A proline sits near the start of a helix on PqqA binding protein from Alphaproteobacteria, with an aspartate and a glutamine just before it. That protein is our target, and our binder is an antibody Fv that gathers aromatic rings around this proline.

Here is the target: MITAQSQPALSRGVKLRFDQAREAWVLLAPERMFALDQPSTEILKLVDGERTVEAISDDLAARFNAPRDVILADVVTFLEDLRQKGAVRS

And here is the starting design: VH: EVQLVESGGGVVQPGGSLRLSCVASGFTFSSYSMNWVRQAPGKGLEWVAFVWRYSGFKYYAESVRGRFTISRDDSKNTVFLQMDSLRPEDTAIYYCAKDARGDGFSETANYLDHWGQGTLVTVSS VL: QSALTQPASVSGSPGQSITISCTGTTSDVGNLGFVSWYQQHPGKAPKAIIFDDSKRPSGISNRFSGSKFGNTASLTISGLQAEDEADYYCAADSRSEPVLFGGGTKVTVL

This is the structural model for those sequences.
Amino acid sequence: MITAQSQPALSRGVKLRFDQAREAWVLLAPERMFALDQPSTEILKLVDGERTVEAISDDLAARFNAPRDVILADVVTFLEDLRQKGAVRS
Amino acid sequence: EVQLVESGGGVVQPGGSLRLSCVASGFTFSSYSMNWVRQAPGKGLEWVAFVWRYSGFKYYAESVRGRFTISRDDSKNTVFLQMDSLRPEDTAIYYCAKDARGDGFSETANYLDHWGQGTLVTVSS
Amino acid sequence: QSALTQPASVSGSPGQSITISCTGTTSDVGNLGFVSWYQQHPGKAPKAIIFDDSKRPSGISNRFSGSKFGNTASLTISGLQAEDEADYYCAADSRSEPVLFGGGTKVTVL
């Protein structure tokens, strides 16, 4: 379960890449490729196994000039979905 | 079947305010990002605003930044557009449009797969 | 919002094929990302007809096809029919906006 104190990382073999064929940011997994919207891309650029979810959320709340608690809830929910799908580990 | 029904359009004077609503049905509303797209009379489509399915991330066209606010209430399956400081060039049909991408992330890129029929906003004195 | 260029109009006779171009500028938008196409009949809401550059939503005729080469996307309508007379818009992600529309192309069936 992802929490504010988790230090999420991409799962082994999962990479954030710019896909030249689609000319868009994607998340590459060993057997799948996922297209990312802009918020997903911005979150995943900060996922490095060292930043806490709280630190990621503080950065994004400042950049989007948005309430920190709303951004935190969004980031937790998004990363937990990716963890359940096997793309993120914590 | 997916349905999007816009309301709240009308005639307003320059400097006035309106709040548009879009009520959604036929899909899990909380799993999808939502958009407003407008079309001035005789003109093309112009994207206006986006709210992420988790609601904290919002994007606006430069022409409306600081004047319009998008929001959503997932308990009512509704997306809103609060329009303040309205100008004559904001006169348009405003469409609500659903992001095709579902819950989580997808192998399909983003596109607007369902549209409402629109609500007319006229800004004139 | 003006980084996607489409011709103002294209015309053809019934049964012919026509192609509508959509060209991105590299200085303002960067590379043209995933492209979708929308059809709009007069007085009606737009409807998606192509996504992911070349895929068709369920229920869309295979007479509509999409492609992309370099910074130009193309929509081809084969076997042109009277009901294809409409406005057509390309759309793509940009660096700064989740959706950017082209100016639109009016298709006339002669």

Every structure and binding effect we discuss is computed, and none has been measured. Binder residues carry HC or LC, for heavy or light chain, and are numbered sequentially along each chain; residues without a prefix are the target's.

The proline is P39, and HC F50, HC W52, HC F57 and HC Y59 of CDR-H2 all rest against it. CDR-H3 runs alongside F34 through D37, while the light chain meets R22, E23, A24 and Q38.

We begin with HC F57K and HC S106L, a pair expected to hurt badly. The phenylalanine lay among P39, I43, L60, F64, I71 and D74, and the serine shared a backbone hydrogen bond with A35. Now the antibody cannot be placed reliably. A charge in that mostly greasy pocket is a plausible cause, though two things change at once.

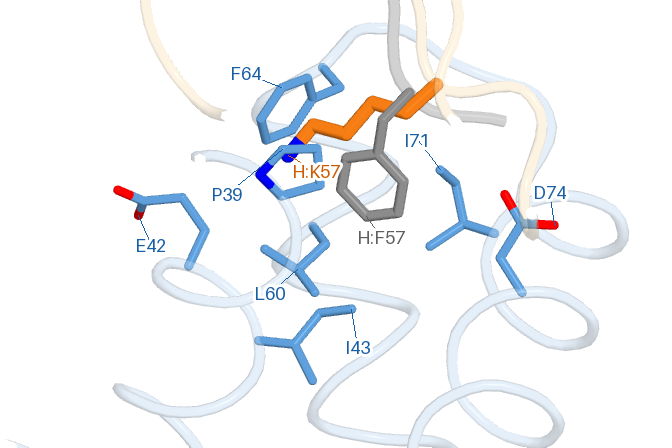
HC F57K laid onto the earlier pose near P39, I43 and F64, with the old side chain gray, the new one orange and target residues blue. In every panel, a dashed line is a polar contact in that particular model; the description keeps to bonds found in a majority of the models.

Next, LC G30K with LC F34Y is expected to help. The lysine only grazes E23, where glycine had no steady contact. The tyrosine keeps R22 and trades A24 for A35, and nearby LC N31 gains a hydrogen bond to the Q20 backbone. We cannot divide the credit, and both substitutions go forward.

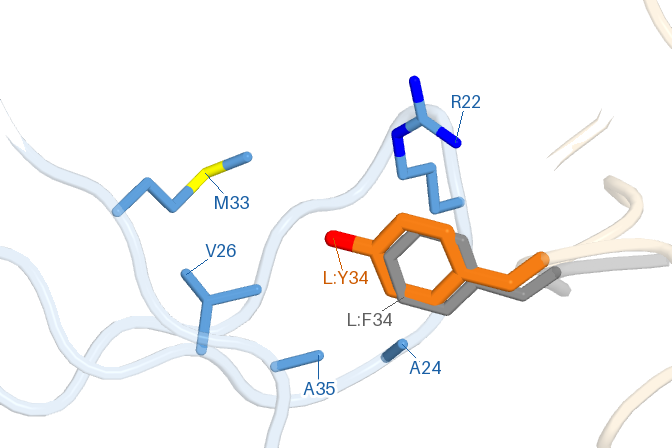
LC F34Y beside R22, A24 and A35.

On that background, HC F57G alone is expected to hurt a great deal. Glycine gives up the packing against P39, I43, L60 and I71, and merely brushes F64 and D74. The likely lesson is that this hydrophobic pocket needs filling.

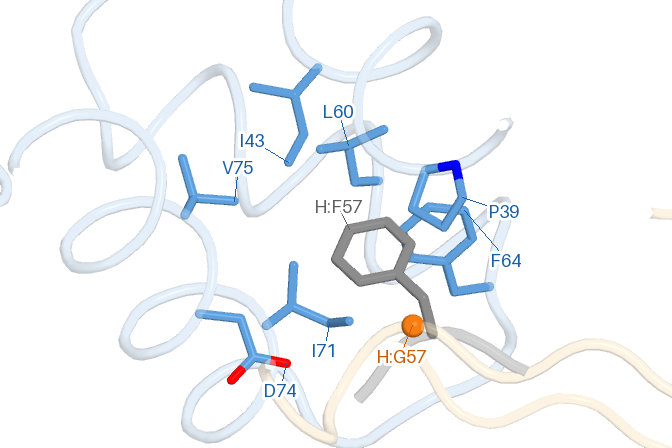
HC F57G among P39, I43, L60, F64 and I71.

What about HC F105L? It is expected to help, and joins the best design so far. Leucine holds on to F34, L82 and K85 while losing the ring's contact with L36. A smaller hydrophobic group may fit more comfortably, although the contacts alone don't explain the gain.

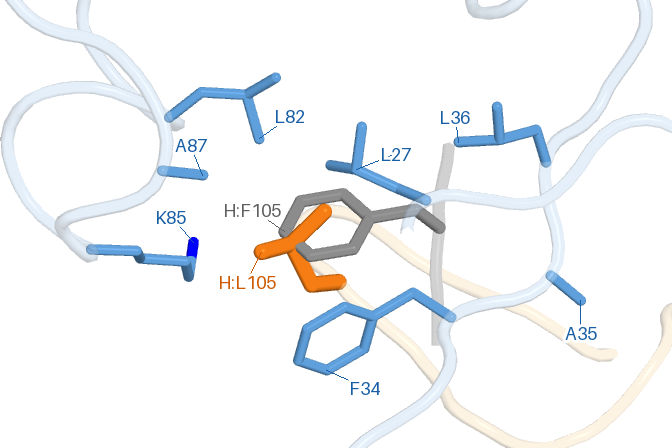
HC F105L with F34, L36, L82 and K85.

Now take HC L105D with HC S106N, which is expected to hurt severely. Asparagine preserves the backbone bond to A35 and adds contact with F34, but aspartate loses all of the leucine's packing. Neighbouring HC E107 also lets go of F34 and of its salt bridge to R32. Probably a carboxylate suits this oily patch poorly, though it isn't tested alone.

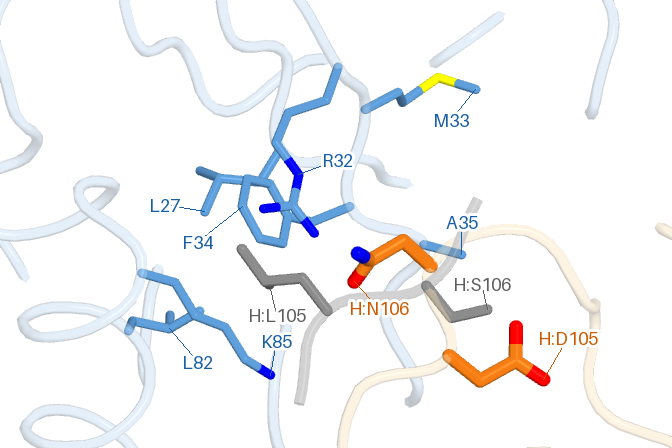
HC L105D and HC S106N near F34, A35, L82 and K85.

The variant carrying HC Y59I and HC G104R is expected to hurt. Tyrosine spanned Q38, P39 and F64, whereas isoleucine reaches only Q38. The arginine, like the glycine before it, scarcely meets the target. Lost aromatic coverage is a reasonable suspect, but light-chain hydrogen bonds to E23 and Q38 disappear too.

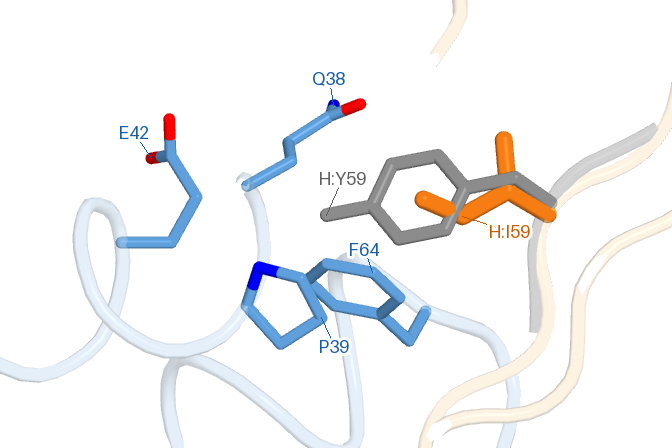
HC Y59I beside Q38, P39 and F64.

With LC K30R, we expect essentially no change. Both side chains are long and positive, and both just skim E23. The lysine stays.

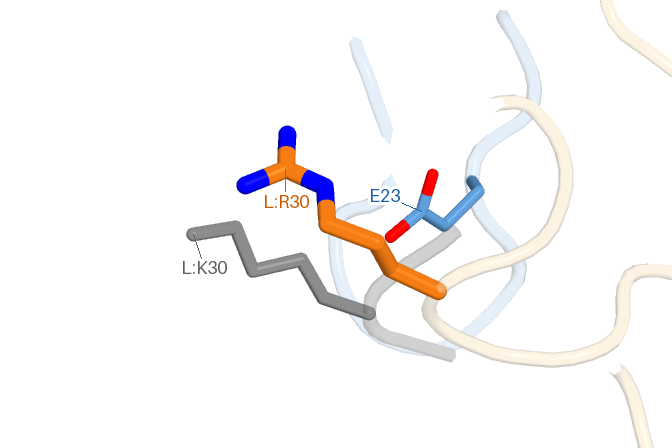
LC K30R near E23.

Combining HC R101K and HC T108Y is expected to make little difference. Lysine loses the arginine's packing on A35 but still donates a hydrogen bond to its backbone, which may be the part that matters. Tyrosine, like threonine, hardly reaches A35. Neither substitution is kept.

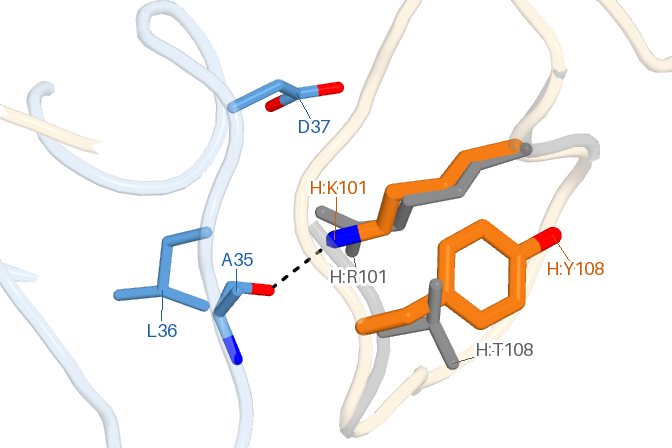
HC R101K and HC T108Y alongside A35, L36 and D37.

Then comes HC F57E, and it is expected to hurt greatly. With glutamate replacing the ring that lay against I43, L60 and their neighbours, no dependable arrangement of the complex emerges. Charges of both signs have now fared poorly here, as has glycine, which points to a need for nonpolar bulk.

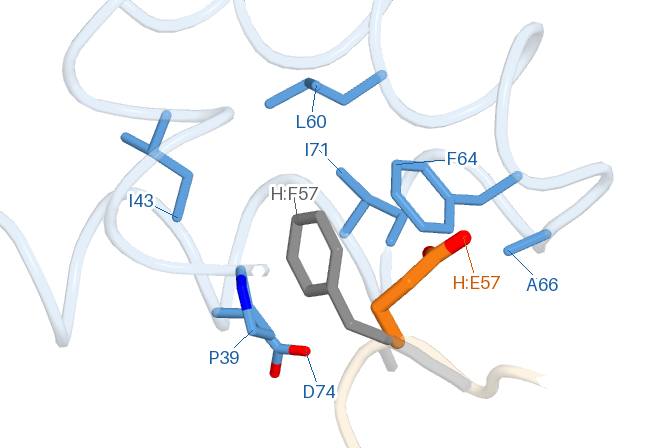
HC F57E laid onto the earlier pose among P39, I43, L60 and F64.

The single substitution HC E107Q is expected to hurt. Glutamine has nearly the shape of glutamate and still lies against R32 and F34, but it is neutral, so the salt bridge to R32 is gone. That suggests the charge itself is useful here.

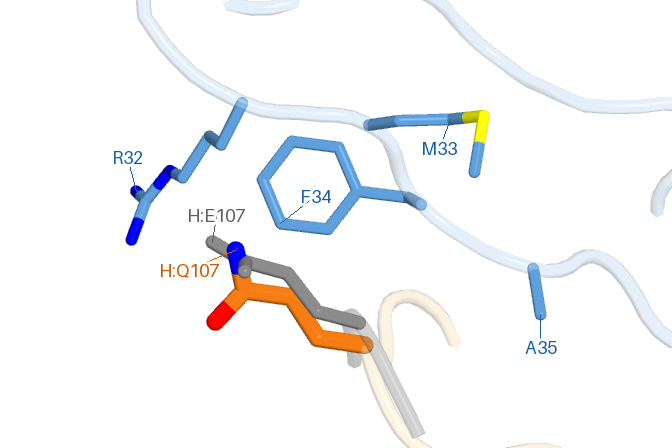
HC E107Q next to R32 and F34.

Together, HC W52H and HC Y54K are expected to hurt a lot. Tryptophan hydrogen-bonded to D37 and pressed against D37, P39, I43 and F78; tyrosine covered D74, T77 and F78. The variant has no trustworthy docked position, perhaps because a smaller ring and a flexible cation cannot replace so much flat surface. Which loss matters more remains open.

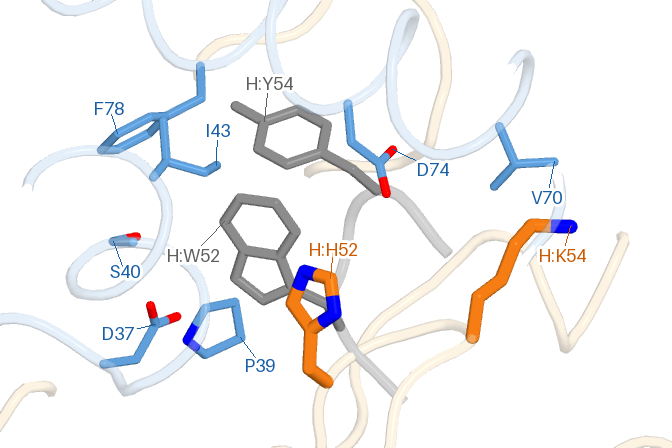
HC W52H and HC Y54K with D37, P39, D74 and F78.

Suppose we pair HC F57M with HC S106G. This is expected to hurt. Methionine retains P39, I43 and F64 and picks up E42, but misses L60, I71 and D74. Glycine keeps the backbone bond to A35, although HC R101 loses its hold there. The penalty is milder than in the other HC F57 variants, consistent with methionine being a partial stand-in for the ring.

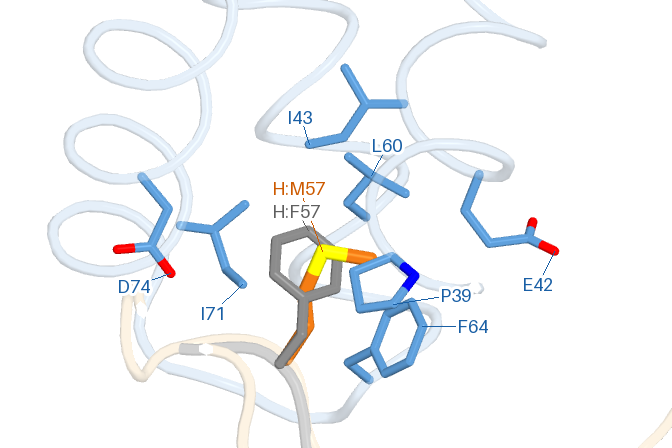
HC F57M among P39, E42, I43, L60 and F64.

HC N110D with LC E97G is expected to help. Neither asparagine nor aspartate at HC 110 contacts the target steadily. At LC 97, glutamate only brushed Q38 in the best design so far, and glycine makes a backbone hydrogen bond to it. Added flexibility might allow that, but an indirect effect of the aspartate is also possible. We carry both forward.

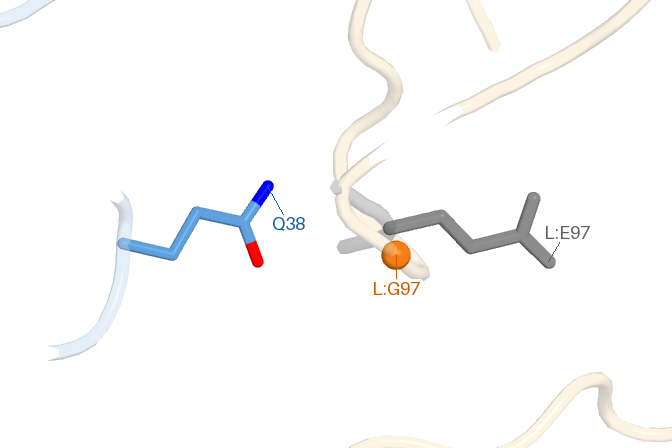
LC E97G beside Q38.

Adding HC Y59F and HC S106L is expected to hurt. Phenylalanine covers Q38, P39 and F64 as tyrosine did, and leucine keeps the backbone bond to A35, so the local contacts offer no explanation. Elsewhere, the bond from LC G97 to Q38 is lost, which may contribute.

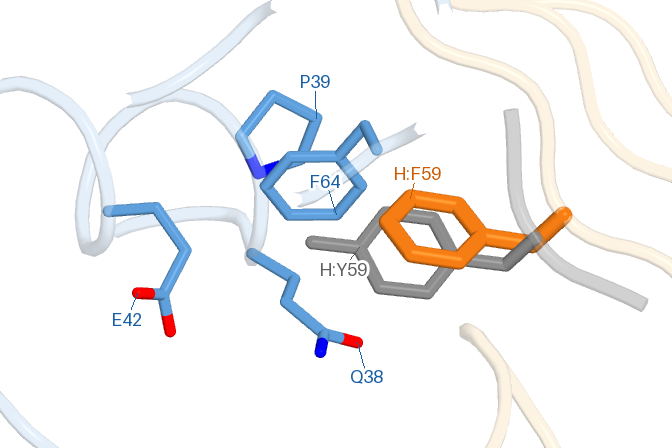
HC Y59F with Q38, P39 and F64.

For HC T108Q, the expected effect is neutral. Either residue sits at the very fringe of A35. A salt bridge appears between LC D52 and R22 without evident benefit, and threonine remains.

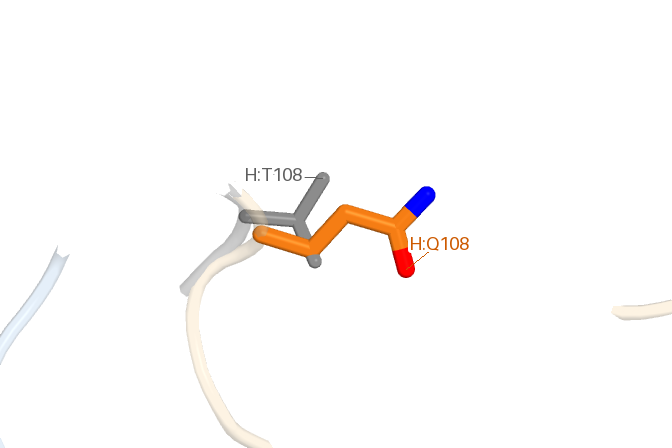
HC T108Q, with no target residue near enough to draw.

HC A100S plus LC L32P is expected neither to help nor to hurt. HC 100 has no stable contact either way. Proline gives up the leucine's faint touch on A21 and R22, and LC N31 loses its bond to Q20, so those contacts seem dispensable. We leave this pair behind.

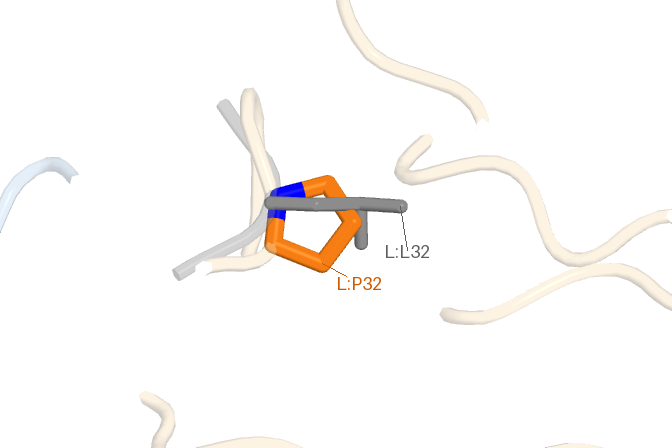
LC L32P, with no target residue within drawing range.

And LC G97L? We expect it to leave things about where they are. Leucine makes the same backbone hydrogen bond to Q38, which argues that glycine's flexibility isn't required after all. Glycine stays in place.

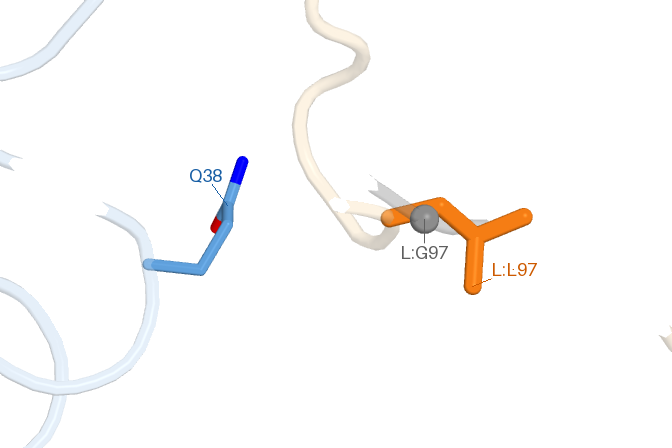
LC G97L near Q38.

Turning to HC R53A, we find a substitution expected to hurt sharply. In the best design so far, this arginine forms a salt bridge with D37; with alanine, the complex has no convincing placement. The charge pair may help anchor CDR-H2, or the arginine may support the loop's shape.

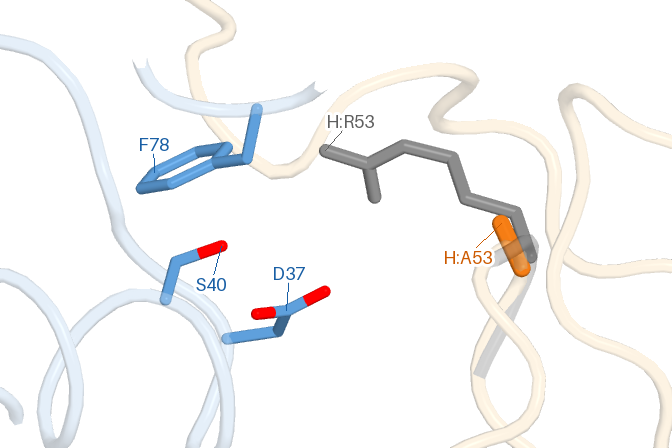
HC R53A with D37, S40 and F78.

So the best design overall carries HC F105L, HC N110D, LC G30K, LC F34Y and LC E97G. It is predicted to be far better than the starting design, and its interface is modelled with confidence.

Here is its sequence: VH: EVQLVESGGGVVQPGGSLRLSCVASGFTFSSYSMNWVRQAPGKGLEWVAFVWRYSGFKYYAESVRGRFTISRDDSKNTVFLQMDSLRPEDTAIYYCAKDARGDGLSETADYLDHWGQGTLVTVSS VL: QSALTQPASVSGSPGQSITISCTGTTSDVKNLGYVSWYQQHPGKAPKAIIFDDSKRPSGISNRFSGSKFGNTASLTISGLQAEDEADYYCAADSRSGPVLFGGGTKVTVL

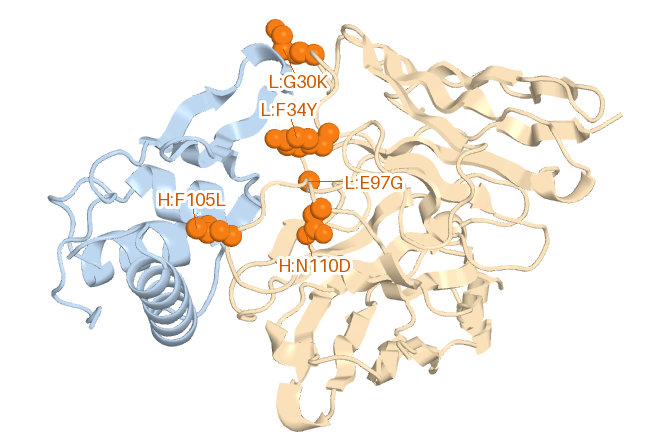
The whole final complex, with the target pale blue, the binder pale orange and side chains that differ from the start as orange spheres.

What, then, does this target want? The predictions favor large aromatic side chains around P39: phenylalanine at HC 57 to fill the pocket lined by I43, L60, F64 and I71, and, on the evidence of paired substitutions, HC W52, HC Y54 and HC Y59 beside it. On the patch formed by F34, L82 and K85, they favor a hydrophobic residue at HC 105, with leucine ahead of phenylalanine. They also favor charges with a partner, HC R53 facing D37 and HC E107 facing R32.

Backbone hydrogen bonds run from HC 106 to A35 and from LC 97 to Q38. Glycine and leucine serve equally at LC 97, while serine is the cautious choice at HC 106, since every variant replacing it fares worse, though always alongside another substitution. LC Y34 against R22, A24 and A35 is favored as part of a pair with LC K30, and fringe positions such as HC 108 and LC 32 tolerate change. What the predictions warn against is emptying the hydrophobic pocket, putting charge on the greasy surfaces, shrinking the CDR-H2 rings, or breaking either salt bridge.